Fitting a nanobody to an excinuclease ATPase subunit

How can a binder settle onto a surface where positive charges sit among greasy and polar side chains? This site, on an excinuclease ATPase subunit from Niveibacterium, mixes lysines with hydrophobic residues across helices, strands and loops. Covering the nonpolar parts can pay, but any polar group buried along the way needs a partner.

Target sequence: MKRQLLLAAMAVSLAAPVCARDTELHLPIQDAMNRADAQAKLNDGVKFYFGKQKYGKVDKSLGDDVANTKTNAFNKSDEEACYWTFLSAMIKLQEKAKKLGADAVVDIESYYKKEPFVSDTEFECHAGGLMAGVALRGRYVKLK

Starting nanobody: EVQLVESGGGLVQAGGSLRLSCVASGILSDDDSMAWYRQPPGNERDWVATIFLDYTEYADSVKGRFTVSRDNAKNTLYLQMNSLEPEDTATYYCWDFDKEIWGQGTLVTVSS

Modelled complex:
């Protein structure tokens, strides 16, 4: 009698992931920075320069960094979630700059999933139903 | 690798209180954005509360009853739950937004 090999049934993956919403927004940096919460929290002696905005001569470069943040978007508009998420990333940059003794963060660009978006005037945000994400790459410096 | 472990769930009478803990077993940045979610039996996971630094935000259904806090020295996130209602019955999950990791969950059952 020939032994029949029982082929183990391959577990069929029954769930393709439902595509979570991922809306890419480009929002004005100035509107974000003019919000009351940004004014209250980004006022601790650190200057911020986006894209190709000009800044003074650099005395010391203290390294590059990426502040990658996500936050709750539930029951928020995409814009409100994005402004808070941008502020959260900026707070991370400010706090690290202070720890390093930097007085500015320069060449700030959006860097979501390691893809640069360089703008003097806008930041990139990705919003879904549950969370929003912002990633900012910048360089810590002391200015002369 | 960071792991999140929730504890403190159990059976409690309506009007009672529980404190949940979420302990991280790895490197956790003091400025990570973290949250509590809950999943009622047979339902989708709902947001409960978020904490980032000293800033907190709550779902309307828990405002005034629940308090999120953390002790960075102990790598622990807390959820103080007061005035519990049967509708608060769920598995409670800790979430780290920055690392995109869930805890295993802790069951809270509120009896009438």
């Amino acid at each position: 009698m020939k032994r029949q090999l029982l082929l183990a049934a391959m577990a069929v993956s029954l769930a393709a992931p439902v595509c979570a919403r991922d809306t890419e927004l480009h929002l004005p940096i100035q509107d974000a920075m003019n919000r009351a919460d940004a004014q209250a929290k980004l006022n601790d002696g650190v200057k911020f320069y986006f894209g190709k905005q000009k800044y003074g001569k650099v005395d010391k470069s203290l390294g590059d960094d990426v502040a990658n943040t996500k936050t709750n978007a539930f029951n928020k508009s995409d814009e409100e979630a994005c402004y808070w998420t941008f502020l959260s990333a900026m707070i991370k940059l400010q706090e690290k700059a202070k720890k390093l003794g930097a007085d500015a963060v320069v060449d700030i660009e959006s860097y979501y999933k390691k893809e640069p978006f360089v703008s003097d005037t806008e930041f990139e945000c990705h919003a879904g139903g549950l969370m929003a994400g912002v990633a900012l790459r910048g360089r810590y410096v002391k200015l002369k | 690798e960071v792991q999140l472990v929730e504890s403190g769930g159990g059976l409690v009478q309506a009007g009672g209180s529980l404190r949940l803990s979420c302990v991280a077993s790895g490197i956790l940045s003091d400025d990570d954005s973290m949250a509590w979610y809950r999943q009622p039996p047979g339902n989708e996971r709902d947001w409960v509360a978020t904490i980032f630094l000293d800033y907190t935000e709550y779902a309307d259904s828990v405002k005034g009853r629940f308090t999120v806090s953390r002790d960075n020295a102990k790598n622990t996130l807390y959820l103080q739950m007061n005035s519990l209602e049967p509708e608060d019955t769920a598995t409670y999950y800790c979430w780290d937004f920055d690392k995109e990791i869930w805890g295993q969950g802790t069951l809270v059952t509120v009896s009438s």

All structures and outcomes here come from computation rather than experiment. Residues are numbered sequentially along each chain, not by an antibody scheme.

At the start, the nanobody's CDR2 loop meets the target's helical residues K41, S88, I91 and K92. CDR3 lies against the strand residues K70, T71, N72 and M131, and framework W47 rests on the target's N72 and F74. Every substitution below is in the nanobody, and each mutant is built on, and compared with, the current lead, initially this starting design.

Is the F52P mutant predicted to be a tighter or a looser binder than the current lead? Much looser. In CDR2, F52 lies against the target's S88, I91 and K92, while the mutant has no reliable placement. Proline removes the aromatic ring and constrains the backbone, and either could unsettle the loop.

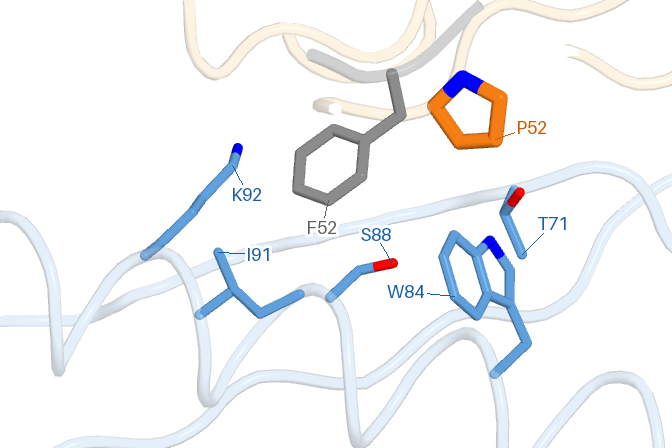
F52P overlaid on the lead's pose near target S88, I91 and K92, with the old side chain gray, the new one orange and target residues blue. Only one of the repeated predictions is pictured each time, with dashes for its possible hydrogen bonds; a bond that most other predictions lack is treated as absent in the text.

Is any binding benefit expected from D31N/F52Y? None, the pair is a predicted liability. D31 in CDR1 rests against the target's K92, and asparagine gives up its complementary charge. Tyrosine adds a hydroxyl to the ring beside the target's I91. The model cannot place this mutant confidently, and either substitution could be responsible.

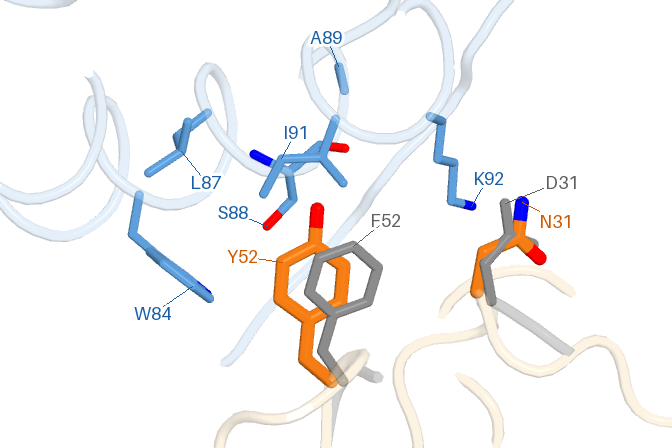
D31N/F52Y superimposed on the lead's pose, near target S88, I91 and K92.

Which direction does predicted binding move with E57Q/W95Y? Downward. E57 in CDR2 forms a salt bridge with the target's K76, which neutral glutamine cannot keep. W95 in CDR3 covers the target's M131, and tyrosine offers a smaller ring. Both losses are plausible causes, but the mutant's pose is too uncertain to tell.

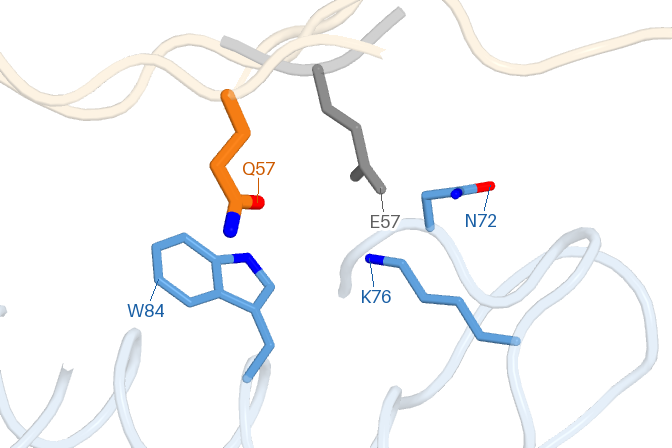
E57Q with target N72, K76 and W84.

Does T50I/Y55N/F97H/D98Q give better predicted affinity than the current lead has? No, far poorer. In CDR2, T50 only grazes the target's N72 and Y55 leans on its K41. In CDR3, F97 spans the target's K70, T71, N72 and M131, and D98 pairs with its K92. Two large rings become smaller, more polar groups and a charge disappears, which may together explain why no dependable pose emerges.

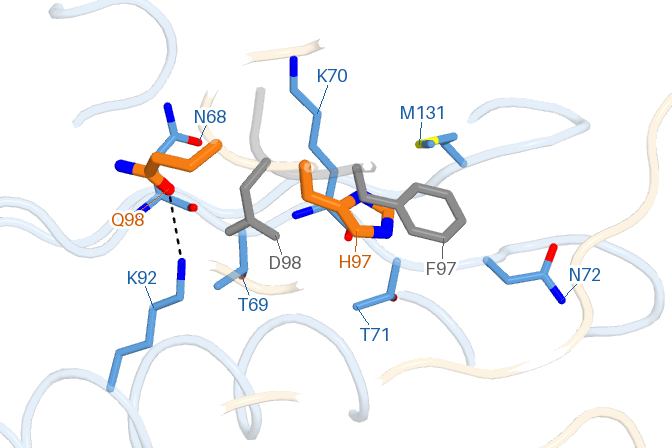
F97H and D98Q with target K70, T71, N72, K92 and M131.

Is L53Y/Y55W/E57D/F97Y modelled as tighter or looser? Looser. Three side chains grow: L53, which brushes the target's I91, Y55 beside its K41, and F97 on its strands. Aspartate keeps the charge of E57 but has less reach toward the target's K76. With no trustworthy pose, the cost cannot be assigned to one substitution.

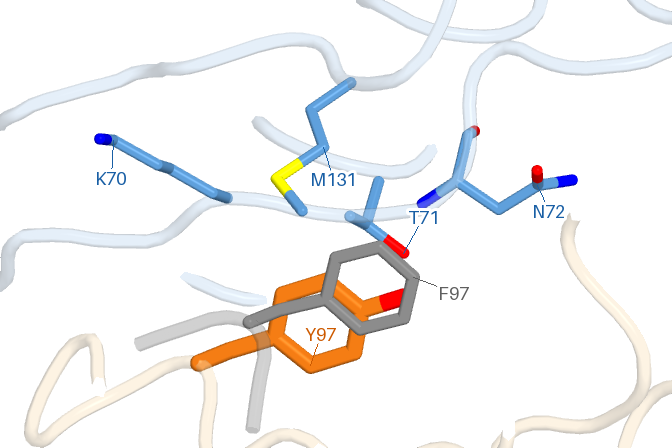
F97Y beside target K70, T71, N72 and M131.

Does S33L/F97Y bring any predicted benefit? None, it is a severe liability. S33 in CDR1 lightly touches the target's K70 and T71, the same stretch that F97 covers. Leucine might crowd that polar strand, but the ring changes too, and the model settles on no clear arrangement.

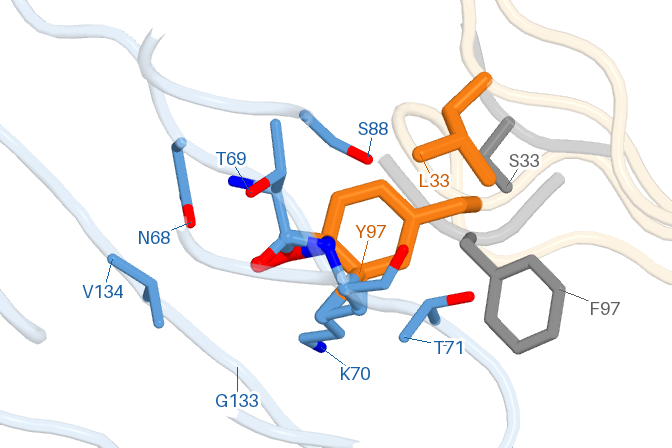
S33L/F97Y near target T69, K70 and T71.

Where does computed binding go with Y55E? Sharply downward. The Y55 ring lies along the target's K41, so an acid might seem a natural partner, yet the mutant docks without confidence. The target's W84 and I91 are also nearby, which suggests that this spot needs nonpolar surface more than an opposite charge.

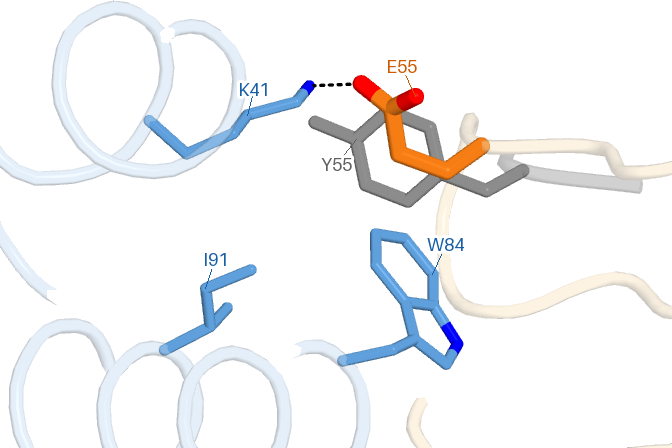
Y55E with target K41, W84 and I91.

Does F97Y alone give better predicted affinity? Yes, and this mutant becomes the current lead. Y97 covers the same target residues as F97 did: K70, T71, N72 and M131. A hydroxyl may suit this partly polar patch, though the unchanged contacts do not explain the gain. The two earlier mutants containing F97Y probably suffer from their other substitutions.

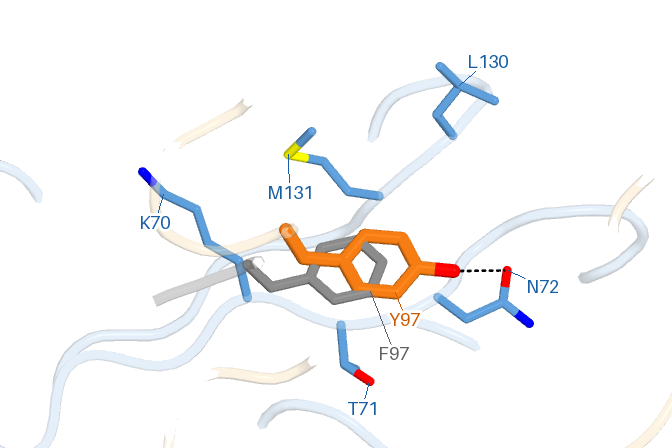
F97Y among target K70, T71, N72, L130 and M131.

Is S33D/D98Q expected to bind more tightly or more loosely? Neither, predicted affinity roughly matches the current lead's. S33 and D98 make only glancing contacts in that lead. D33 now hydrogen bonds to the target's K70 backbone and forms a salt bridge with its K92, while Q98 bonds to its N68 backbone. The pose shifts, bringing L53 onto the target's K92 and E95 but taking Y55 off its W84. Gains and losses may cancel, and the pair is not kept.

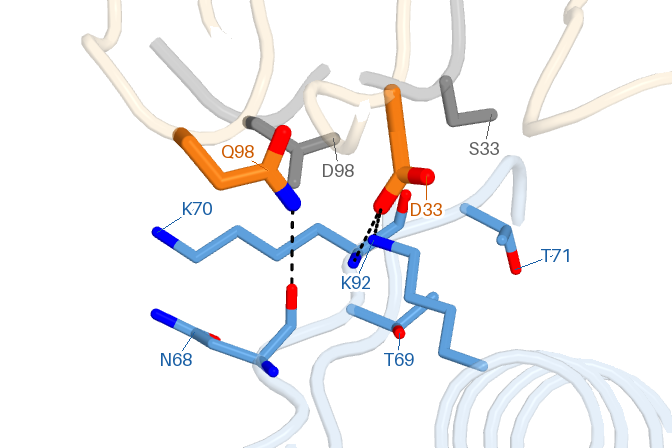
S33D/D98Q with target N68, K70 and K92.

Is there a predicted benefit from D31L/S33T/F52L/E57S? None, it is a heavy liability. The mutant removes the acid beside the target's K92 and the one paired with its K76. It also adds a branch at position 33 and trades the ring on the target's S88 and K92 for leucine. No convincing pose results, perhaps partly because the lysines lose their partners.

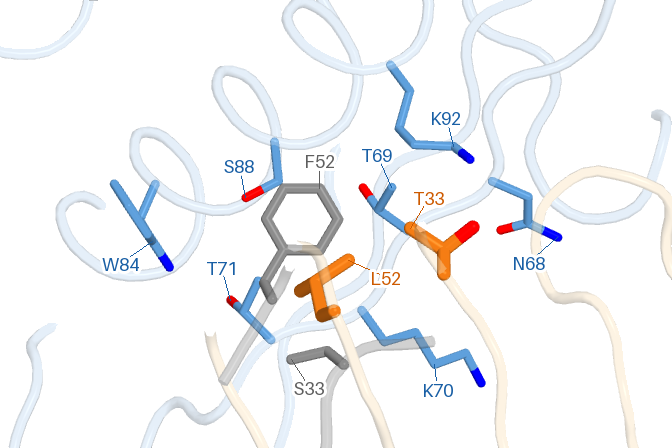
S33T and F52L near target K70, T71, S88 and K92.

Which way does modelled binding move with D98Y/E100W? Far downward. In CDR3, D98 just brushes the target's N68, T69 and K92, while E100 makes a salt bridge with its K70. The mutant's position is unresolved, but bulky aromatics look like poor replacements for acids along this lysine-bearing edge.

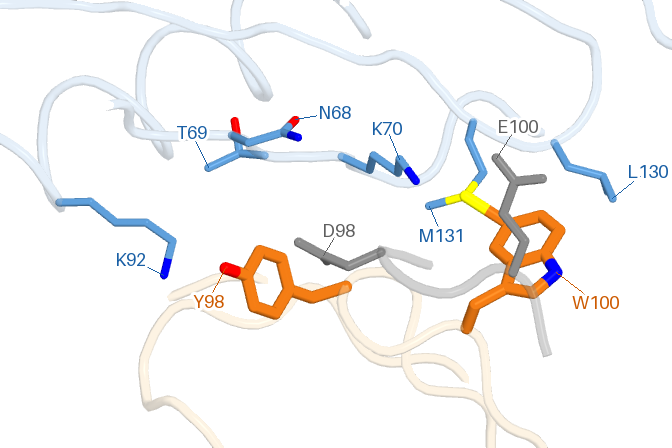
D98Y/E100W with target N68, K70, K92 and M131.

Does D31W/Y55I/Y97D/E100R improve predicted affinity? No, it is much poorer. The rings that lie on the target's K41 and W84 and across its strands are both gone. Tryptophan replaces the acid near its K92, and arginine puts a like charge where E100 paired with its K70. Any of these could account for the lack of a credible pose.

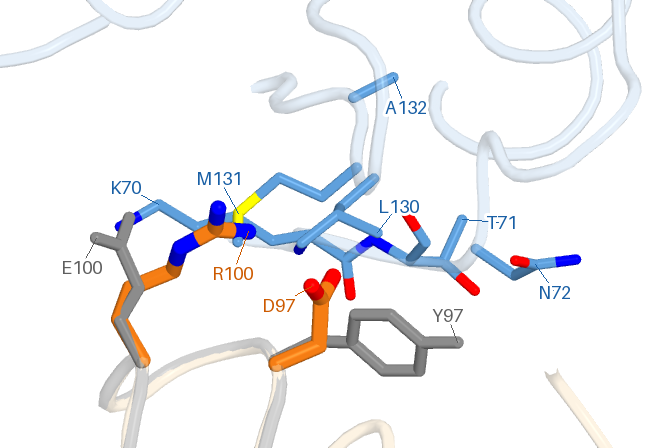
Y97D and E100R laid over the lead's pose, near target K70, T71, N72 and M131.

Is F52T/Y55M a tighter or a looser binder in the prediction? Much tighter, and it becomes the current lead. F52 rested on the target's S88 and K92, whereas T52 touches and hydrogen bonds to its T71. M55 keeps tyrosine's contacts with the target's K41 and W84 and adds I91. Elsewhere, S33 bonds to the target's K70 backbone, T50 settles on its N72, and L53 meets its S88. A small hydrogen-bonding residue and a flexible hydrophobic one may let CDR2 sit closer, though neither is tested alone.

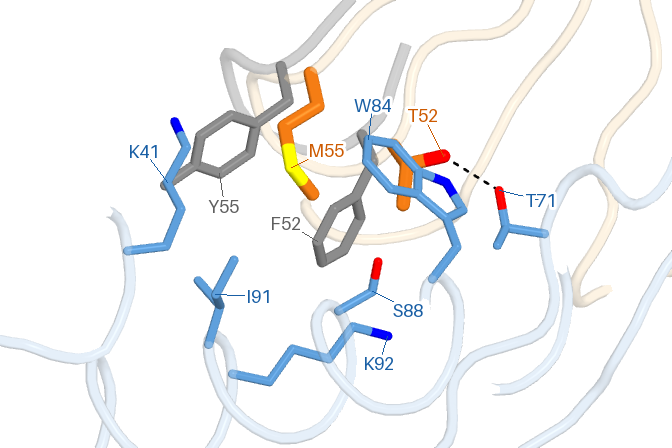
F52T/Y55M with target K41, T71, W84, S88 and I91.

Does L53F offer any computed benefit? None, it is a liability. F53 meets the same target residues as leucine: S88, I91 and K92. D98 gains a hydrogen bond to the target's K70 backbone and a salt bridge with its K92, but T52 no longer nestles against its T71. The larger ring may disturb the fit of the loop as it stands.

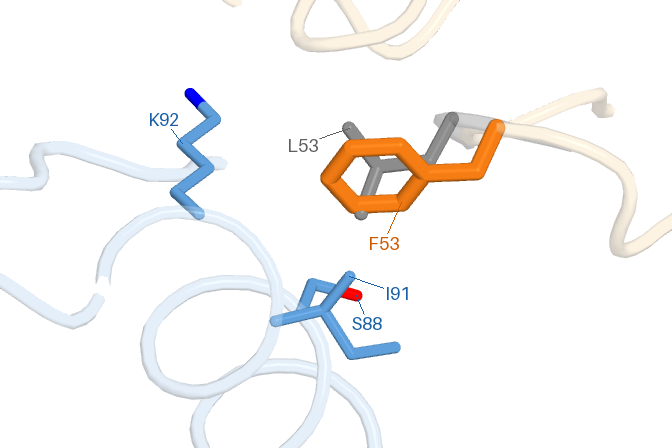
L53F against target S88, I91 and K92.

In which direction does S33R/T52I/L53P/M55H take predicted binding? Steeply downward. Arginine is far bulkier than the serine bonded to the target's K70 backbone, and isoleucine lacks the hydroxyl that bonds to its T71. Proline and histidine replace the two hydrophobic side chains on its I91. The model finds no secure pose, and these changes cannot be separated.

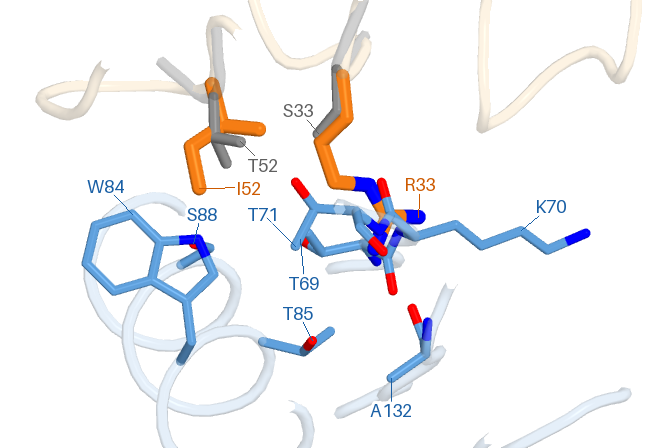
S33R and T52I overlaid on the lead's pose, near target K70, T71, W84 and S88.

Does Y97E give better expected affinity? No, far poorer. Y97 spreads over the target's K70, T71, N72 and M131, and with glutamate the placement becomes uncertain. A possible charge pair with K70 apparently cannot replace a broad ring, in keeping with the losses in mutants carrying aspartate or the smaller histidine here.

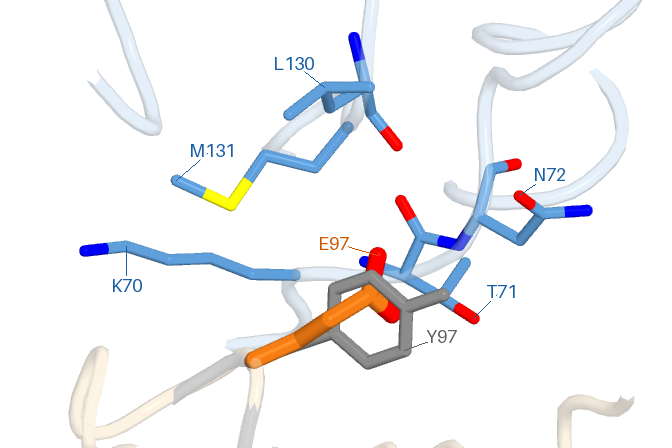
Y97E superimposed on the lead's pose, beside target K70, T71, N72 and M131.

Is E57G predicted to tighten or loosen binding? It loosens it greatly. In the current lead, E57 pairs with the target's K76, hydrogen bonds to its N72 and lies against its W84. Glycine loses all of this and merely skims the target's F74. T50 picks up a bond to the target's N72, and M55 trades K41 for L87, but T52 loses its close fit against T71. Glutamate seems to supply both charge and reach.

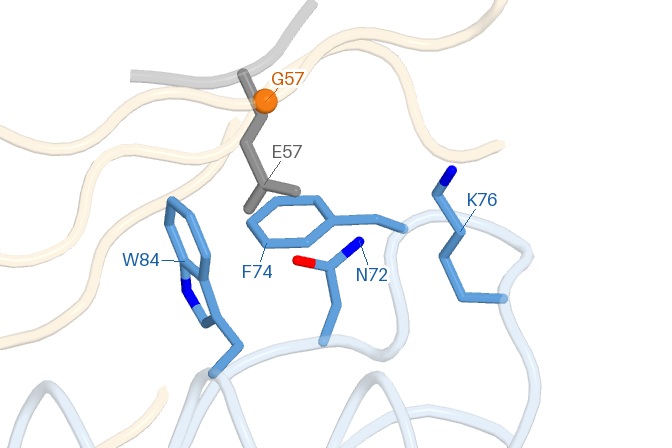
E57G with target N72, F74, K76 and W84.

Is any binding benefit predicted from L28I/L53F/D54G/T56I? Yes, and this mutant becomes the current lead. F53 lies on the target's I91 and K92, as leucine did, but also reaches E95 and bonds through its backbone to S88. D54 hardly touched the target's K41, whereas the G54 backbone hydrogen bonds to it. I56 only grazes the target's W84, and position 28 in CDR1 stays out of steady contact. T52 gives up packing on the target's T71 but gains W84 and a bond to S88, while M55 adds L87. Since L53F alone is unfavorable, its companions evidently matter. Glycine may let the loop accommodate the ring, though that is untested.

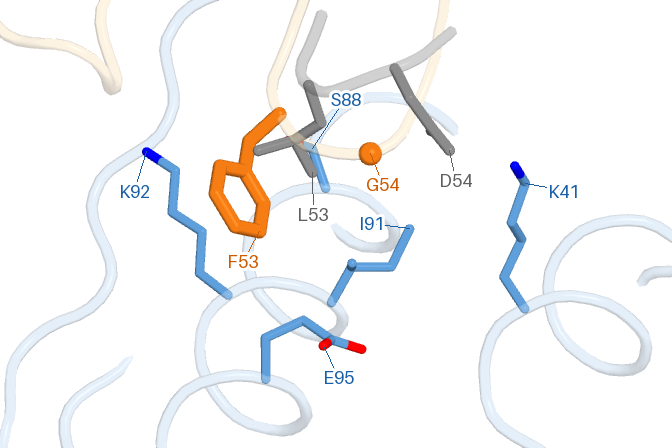
L53F and D54G with target K41, S88, I91, K92 and E95.

This last mutant is the best design overall, with a confidently modelled interface and far better predicted binding than the start. It carries L28I/F52T/L53F/D54G/Y55M/T56I/F97Y.

Final sequence: EVQLVESGGGLVQAGGSLRLSCVASGIISDDDSMAWYRQPPGNERDWVATITFGMIEYADSVKGRFTVSRDNAKNTLYLQMNSLEPEDTATYYCWDYDKEIWGQGTLVTVSS

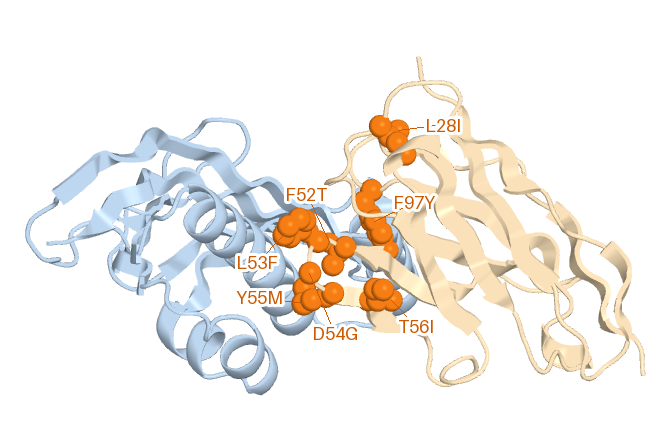
The whole final complex, with the target pale blue, the nanobody pale orange and side chains that differ from the start as orange spheres.

What does this target want from a binder? On its strands, the predictions favor a broad ring at binder position 97, tyrosine over phenylalanine, with a small polar residue at 33 bonding to the backbone. Binder W47, Y37 and W95 cover the target's neighboring F74 and L130. On its helices, they favor small, hydrogen-bonding T52 together with flexible, hydrophobic M55, which lies across the target's W84, L87, S88 and I91. Phenylalanine at 53 is favored only alongside its accompanying substitutions, including G54.

The predictions also favor keeping binder E57 paired with the target's K76 and, on less direct evidence, E100 with its K70 and D31 near its K92. They disfavor an acid at 55 or 97, stripping away the side chain at 57, and proline at 52. Bulky residues at 33 also fare badly, though only in combinations. A nearby lysine is not enough reason to add an acid: this surface appears to want its nonpolar patches covered and its charges paired around them.